The target is small ribosomal subunit protein bS6 from Streptococcus sanguinis.

Target sequence: MAKYEILYIIRPNIEEEAKNALVARFDSILTDNGATVVESKDWEKRRLAYEIQDFREGLYHIVNVEANDDAALKEFDRLSKINADILRHMIVKLDA

Starting minibinder: MSEEFEEEIEEMIEDMEVVEEKLKKKGDEDALRFARMFLKFLRERSEFFSYETMYDFYYIVKSF

Predicted starting complex, target first:
Amino acid sequence: MAKYEILYIIRPNIEEEAKNALVARFDSILTDNGATVVESKDWEKRRLAYEIQDFREGLYHIVNVEANDDAALKEFDRLSKINADILRHMIVKLDA
Amino acid sequence: MSEEFEEEIEEMIEDMEVVEEKLKKKGDEDALRFARMFLKFLRERSEFFSYETMYDFYYIVKSF
Repeated sequence: MAKYEILYIIRPNIEEEAKNALVARFDSILTDNGATVVESKDWEKRRLAYEIQDFREGLYHIVNVEANDDAALKEFDRLSKINADILRHMIVKLDA
Repeated sequence: MSEEFEEEIEEMIEDMEVVEEKLKKKGDEDALRFARMFLKFLRERSEFFSYETMYDFYYIVKSF
């Protein structure tokens, strides 16, 4: 079983209900594709080093995941790239 | 991977190790966790690695 950590940056002007739905949806993408979400939590709002899509800040969300293969991470990666509310994302494979 | 990019990544890792130490002293736990996560991203360079992600997050971490 491999462990992964995901960080993604959400559009700062998103409404709270929409943000909660986005987070829940992306957590479900992971679990629906065979992963276990160990932790899913918000980080502090941080200033971006440069402007992304006319935004200078972002809402940081971090997810700790356990999976037997990379199927869930690949699907997360694919959907994150096409979501207008996710500015950036990073997936890191952790050592066991 | 080209010699130029490998050298740049190593320089970036060294720079981020300095940033990590600075953040450890500040006691900013979230920033420290992020910097450590980014260091792992640079060192492991899994199938999810990309130069675009590398540059985006490098400048974000540097802003801490």

All structures and binding effects here are computed, and only experiments could confirm them.

The first variant makes D30E, A31L and E44Q in helix 2 of the starting binder, our initial reference. D30 rests on target W43, A31 grazes target R46, and binder E44 lies near the like charge of target D95. In this model, the mutations appear to leave binding no better or worse. E30 adds a hydrogen bond to target W43 and Q44 to the backbone of target K93, but salt bridges lost elsewhere may offset them. The reference stays.

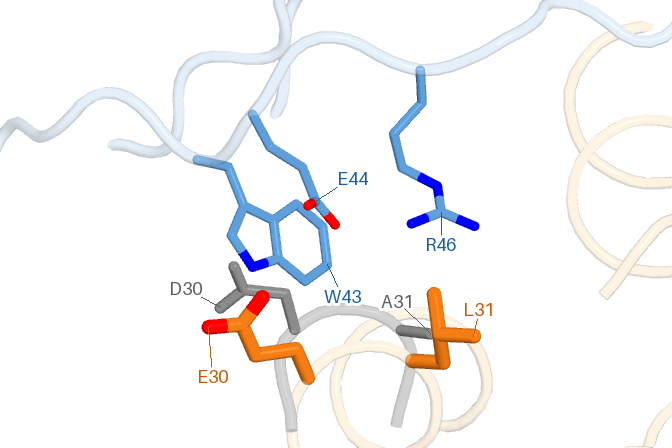
D30E and A31L near target W43, E44 and R46, with old side chains gray, new ones orange and target residues blue. Only one of the repeated predictions is pictured each time, with dashes for its possible hydrogen bonds; a bond that most other predictions lack is treated as absent in the text.

Next, E44W replaces that same glutamate, while D56W and I60V alter helix 3, where D56 bonds with target Y50 and R88 and I60 touches target Y60. The prediction classifies this variant as affinity-neutral, and it is set aside. W44 covers target Y4 and I91 through K93, and W56 reaches target I9 and Y60. The extra packing may only repay the lost salt bridge to target R88.

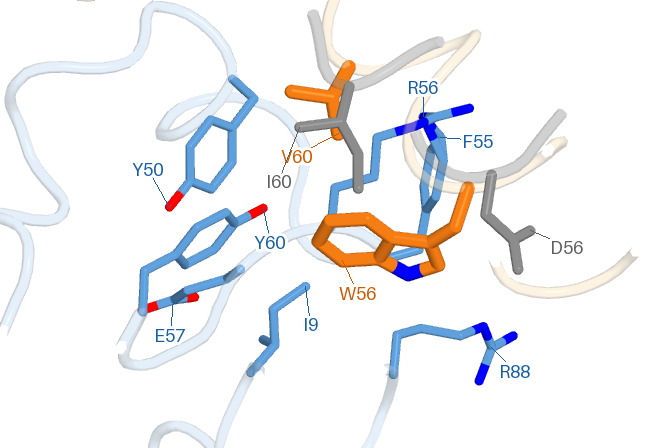
D56W and I60V among target I9, Y50, R56, Y60 and R88.

D30E returns with F34M and F38L, all in helix 2. F34 lies against target L7, W43, Y60 and M90, while F38 only brushes target M90. Think of the trio as a slight upgrade to predicted binding, and the new reference. E30 bonds to the backbone of target E44 and pairs with target R46, and flexible M34 keeps most of the ring's hydrophobic partners. This variant alone cannot show which mutation helps.

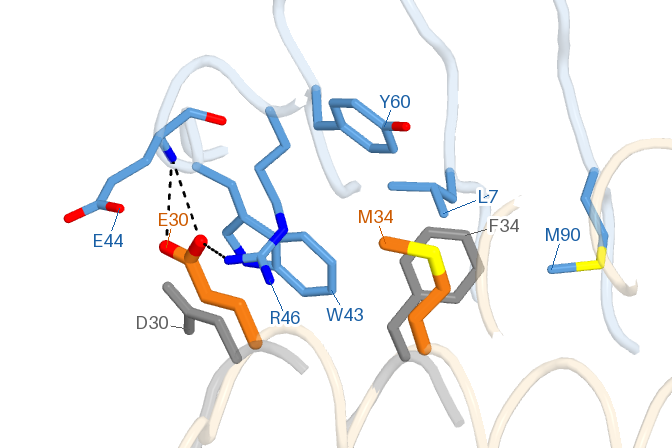
F34M and D30E beside target L7, W43, E44, R46, Y60 and M90.

E30V, E44L and F64D replace the new glutamate, a residue skimming target K93 and D95, and the terminal ring that leans on target R46. Predicted binding holds, so the reference stays. L44 meets target K93 and D64 forms a salt bridge with target R46, perhaps compensating for the one valine cannot make.

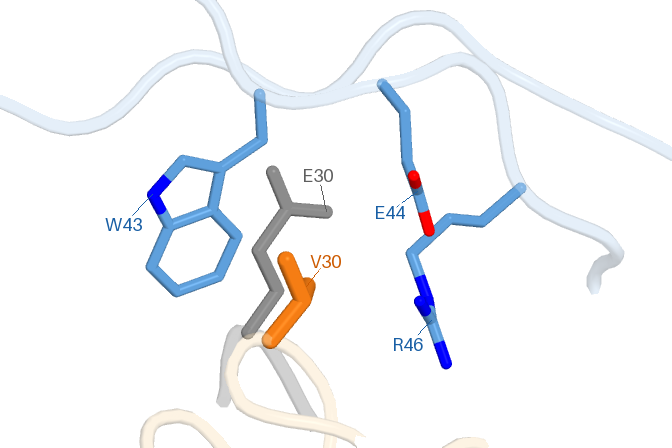
E30V beside target W43, E44 and R46.

E30D alone shortens the side chain that reaches target E44 and R46. Seemingly, this variant's computed affinity matches that of the reference, which keeps E30. Aspartate loses both links but hydrogen-bonds to target W43. Since this undoes D30E, the earlier gain probably owes more to F34M, F38L or both.

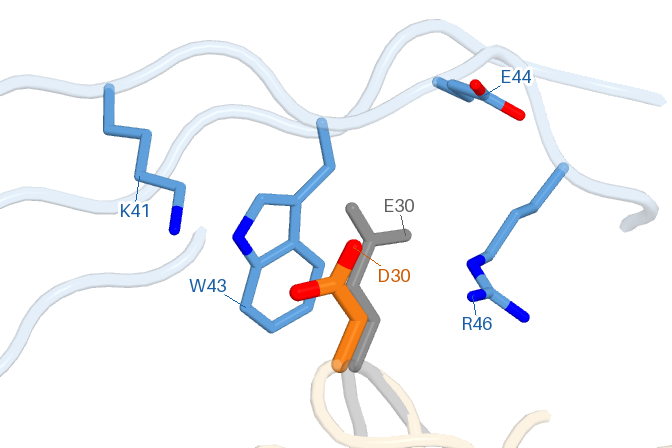
E30D near target K41, W43, E44 and R46.

M34P, F41V and E44Y all fall in helix 2. M34 touches target L7, W43 and Y60, F41 covers target M90 and V92, and binder E44 makes only glancing contact. In this model, the mutations appear to leave the binder worse at binding, and they are dropped. P34 retains only target W43, V41 keeps its partners, and Y44 finds no lasting one. Proline lacks the backbone hydrogen a helix uses, making it a plausible but unproven culprit.

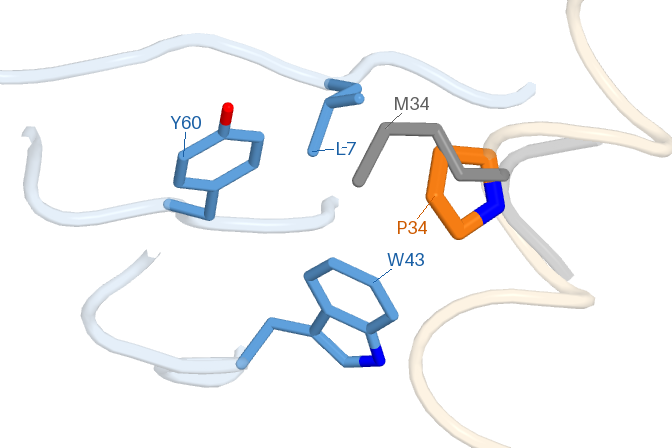
M34P facing target L7, W43 and Y60.

E30F puts an aromatic ring in place of the glutamate bonded to target E44 and R46. The mutant's predicted class is affinity-neutral, and the reference stands. The ring spreads over target W43, E44, R46 and Y60, suggesting that packing can substitute for polar bonds here.

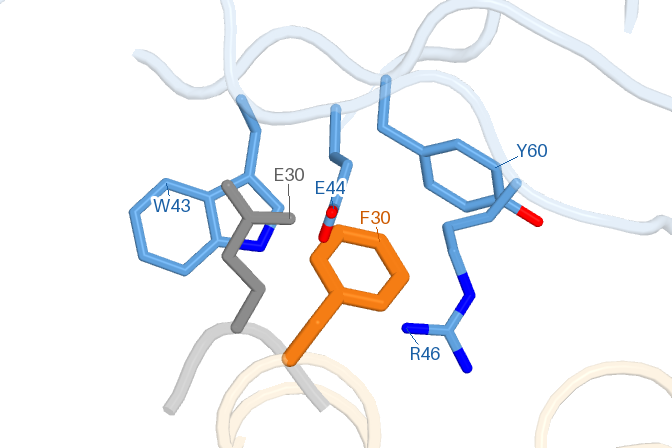
E30F among target W43, E44, R46 and Y60.

E30Q keeps that glutamate's shape but removes the charge that pairs with target R46. Think of it as a neutral mutation for modelled binding, again not adopted. Q30 simply rests on target W43, the contact shared by every residue tried here so far.

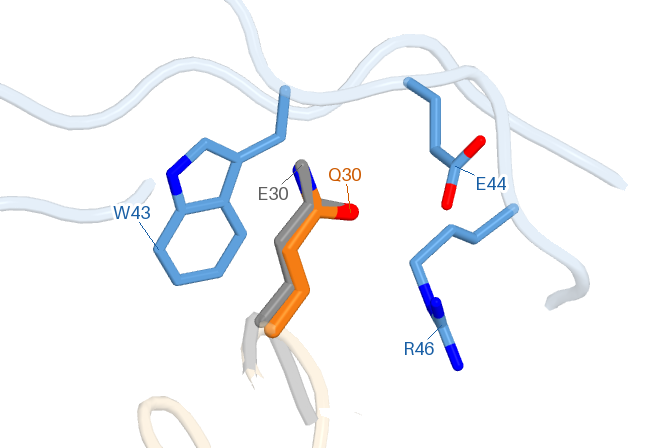
E30Q beside target W43, E44 and R46.

M37W in helix 2 joins T53Y and I60F in helix 3. M37 nestles among target E5, L7, M90 and V92, T53 touches target M90, and I60 meets target Y60. Predicted binding worsens greatly, and the variant is discarded. The rings all find partners, with W37 hydrogen-bonding to target E5, yet binder D28, E30 and R33 lose contacts. The combined bulk may keep the helices from seating as before.

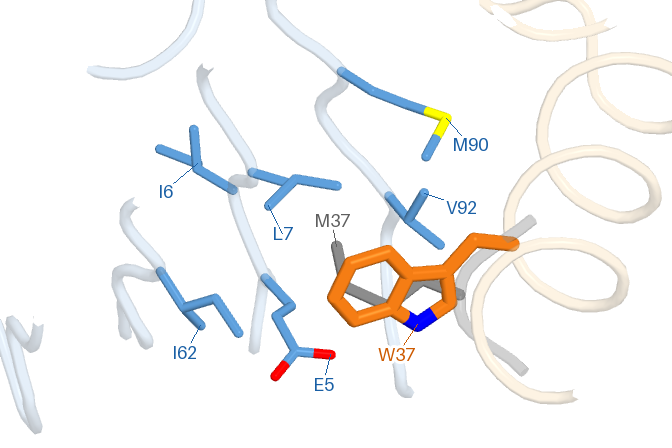
M37W among target E5, I6, L7, I62, M90 and V92.

K26R, E47K and Y59K come next. K26 in helix 1 has no regular partner, loop residue E47 pairs with target K74 near target D70, and Y59 in helix 3 grazes target A49 and Y50. Computed affinity seems lower than that of the reference, which stays. K59 touches target Y50, while R26 and K47 make no lasting contact. The charge reversal may be responsible, since the salt bridge disappears and neighboring binder F48 leaves target L73.

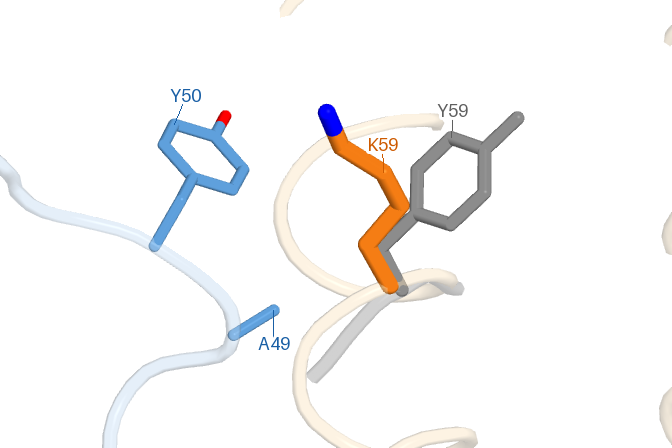
Y59K next to target A49 and Y50.

F64R changes only the terminal residue lying against target R46. In this model, it appears to leave the binder slightly better at binding, and it enters the reference. R64 touches target K45, but sits near the positive charges of target K45 and R47, and salt bridges to target R46 vanish. The contacts do not explain the gain.

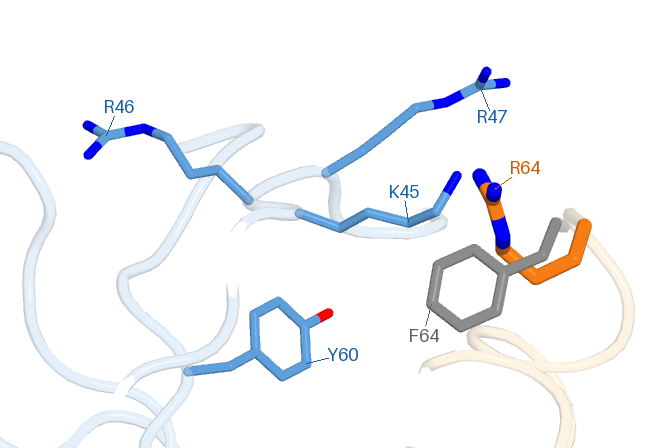
F64R near target K45, R46, R47 and Y60.

D28W, E30K and F57Y follow. Loop residue D28 now pairs with target K45, E30 bonds to the nearby target backbone, and F57 in helix 3 sits among target L7, I9, R88, H89 and M90. The predicted classification is affinity-neutral, so none is kept. W28 has no stable partner, while K30 and Y57 bond to the backbones of target W43 and L7, respectively. Tyrosine probably preserves enough of the ring's packing.

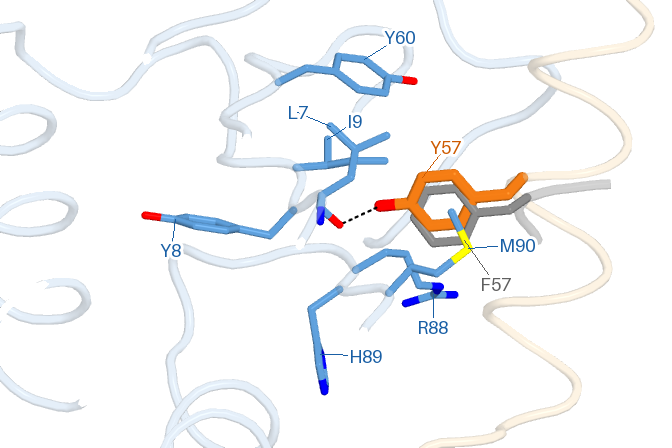
F57Y among target L7, I9, R88, H89 and M90.

Y59N swaps a ring now resting on target Y50 for a small amide. Think of it as neutral for predicted binding, leaving the reference unchanged. N59 still touches target Y50, so this contact apparently needs no aromatic side chain.

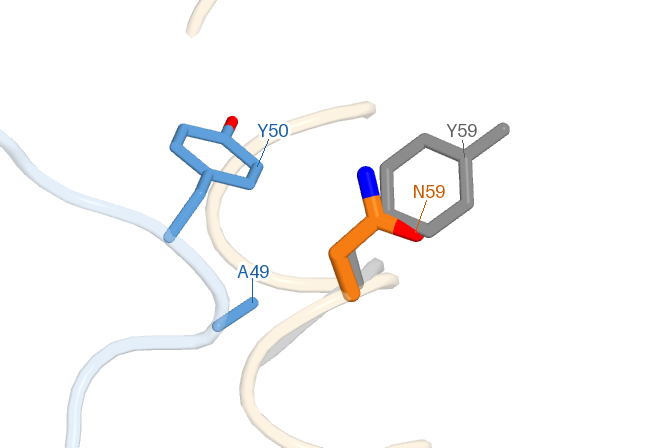
Y59N next to target A49 and Y50.

E7K, E30Q and Y59E alter a helix 1 residue with no regular partner and the residues touching target W43 and Y50. Modelled binding holds, as does the reference. K7 stays unengaged, Q30 hydrogen-bonds to target R46, and E59 still meets target Y50, consistent with tolerant positions.

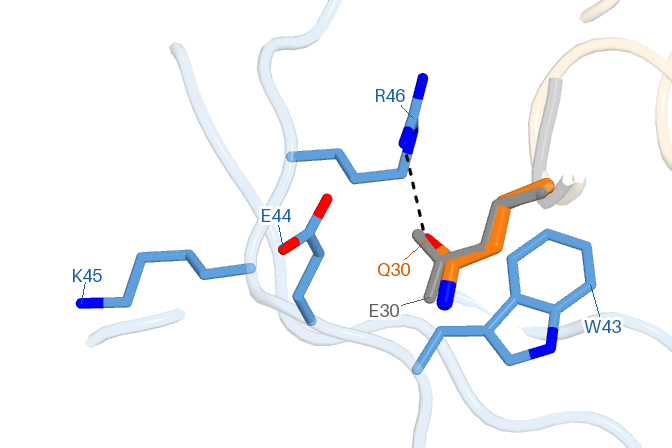
E30Q beside target W43, E44, K45 and R46.

I9V trims a binder residue in helix 1 that has no persistent contact with the target. This variant's computed affinity is probably lower than the reference's, and it is not kept. V9 is equally uninvolved, so direct contacts offer no explanation, though the binder's own packing might be disturbed.

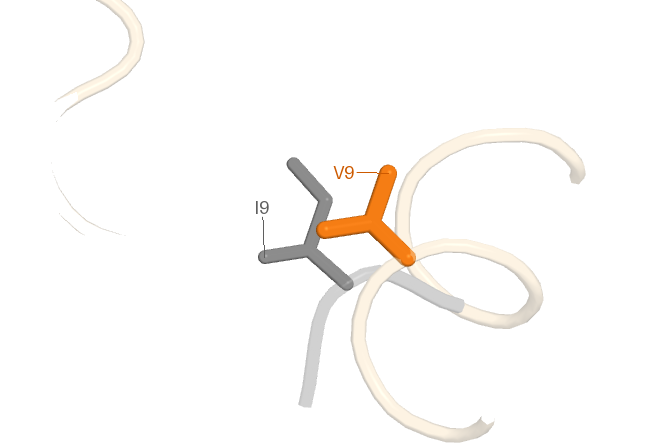
I9V in the binder, with no target residue close enough to draw.

F57S removes the helix 3 ring lying on target L7, I9, R88, H89 and M90. In this model, it appears to leave the binder far worse at binding, and F57 is retained. The complex can no longer be modelled reliably, so new contacts are unknown. Since tyrosine is tolerated, the likely problem is that serine is too small and polar to cover this largely hydrophobic patch.

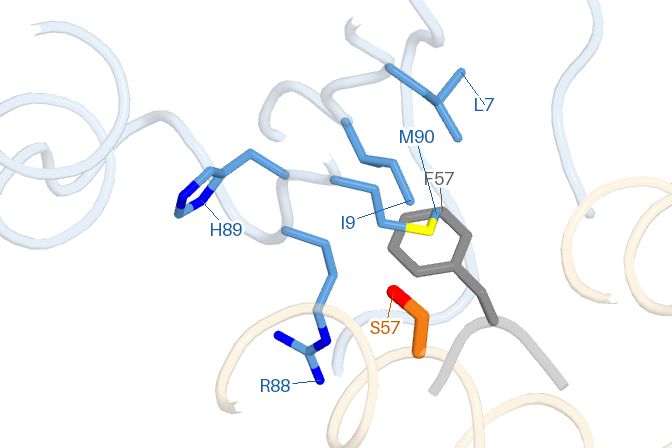
F57S with target L7, I9, R88, H89 and M90.

K40R, F41Y and E44Q cluster in helix 2. K40 lies along target V92 and L94, F41 covers target M90 and V92, and binder E44 now touches target A96. The prediction classifies the variant as affinity-enhancing, and it becomes the reference. R40 and Y41 keep the same partners, while uncharged Q44 touches target K93 and bonds to its backbone. That bond may help, but it also forms in the neutral first variant, so E44Q cannot take sole credit.

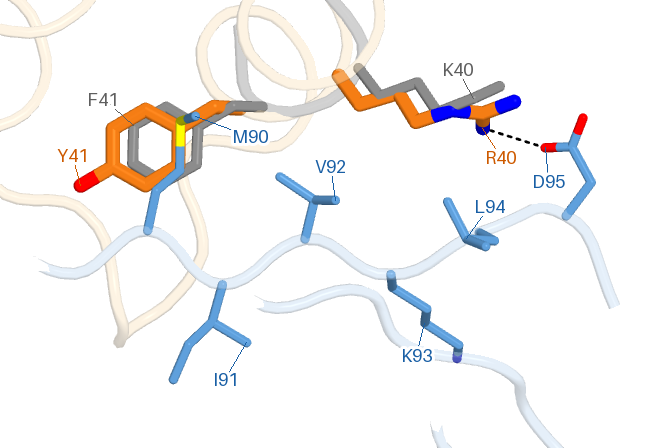
K40R and F41Y along target M90 through D95.

This last variant is the best overall, carrying D30E, F34M, F38L, K40R, F41Y, E44Q and F64R. It is predicted to bind far better than the starting design, with a confidently modelled interface.

Final minibinder: MSEEFEEEIEEMIEDMEVVEEKLKKKGDEEALRMARMLLRYLRQRSEFFSYETMYDFYYIVKSR

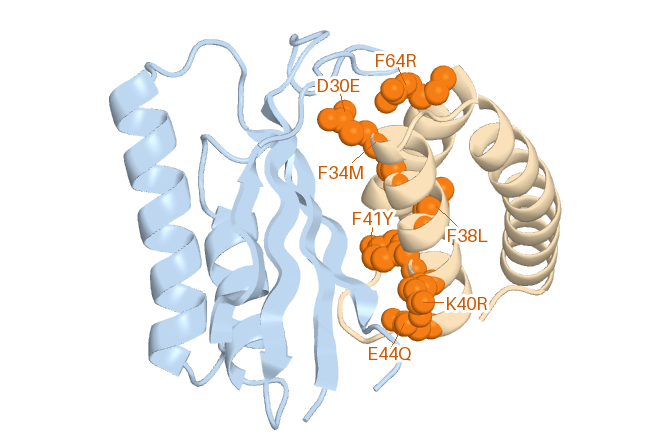
The whole final complex, with the target pale blue, the binder pale orange and side chains that differ from the start as orange spheres.

The predictions favor a binder whose helices 2 and 3 cover the target's hydrophobic strand residues L7, I9, M90 and V92. The clearest preference is an aromatic ring at binder position 57. Around it, the best design places methionines at 34 and 37, an aromatic at 41, a long side chain at 40 and an amide at 44, although these are only tested in combinations. Binder R33 pairs with target E5 and E39, D56 with target R88, and F48 rests on the target's helix at L73, K74 and D77, but their individual contributions are untested. Positions 30 and 59 accept varied chemistry while touching target W43 and Y50, and arginine is slightly favored over phenylalanine at 64.

The predictions argue against a small polar residue at binder position 57, and probably against trimming binder I9. They also disfavor the combinations that crowd large rings into 37, 53 and 60, put proline in helix 2, or reverse the charge at 47.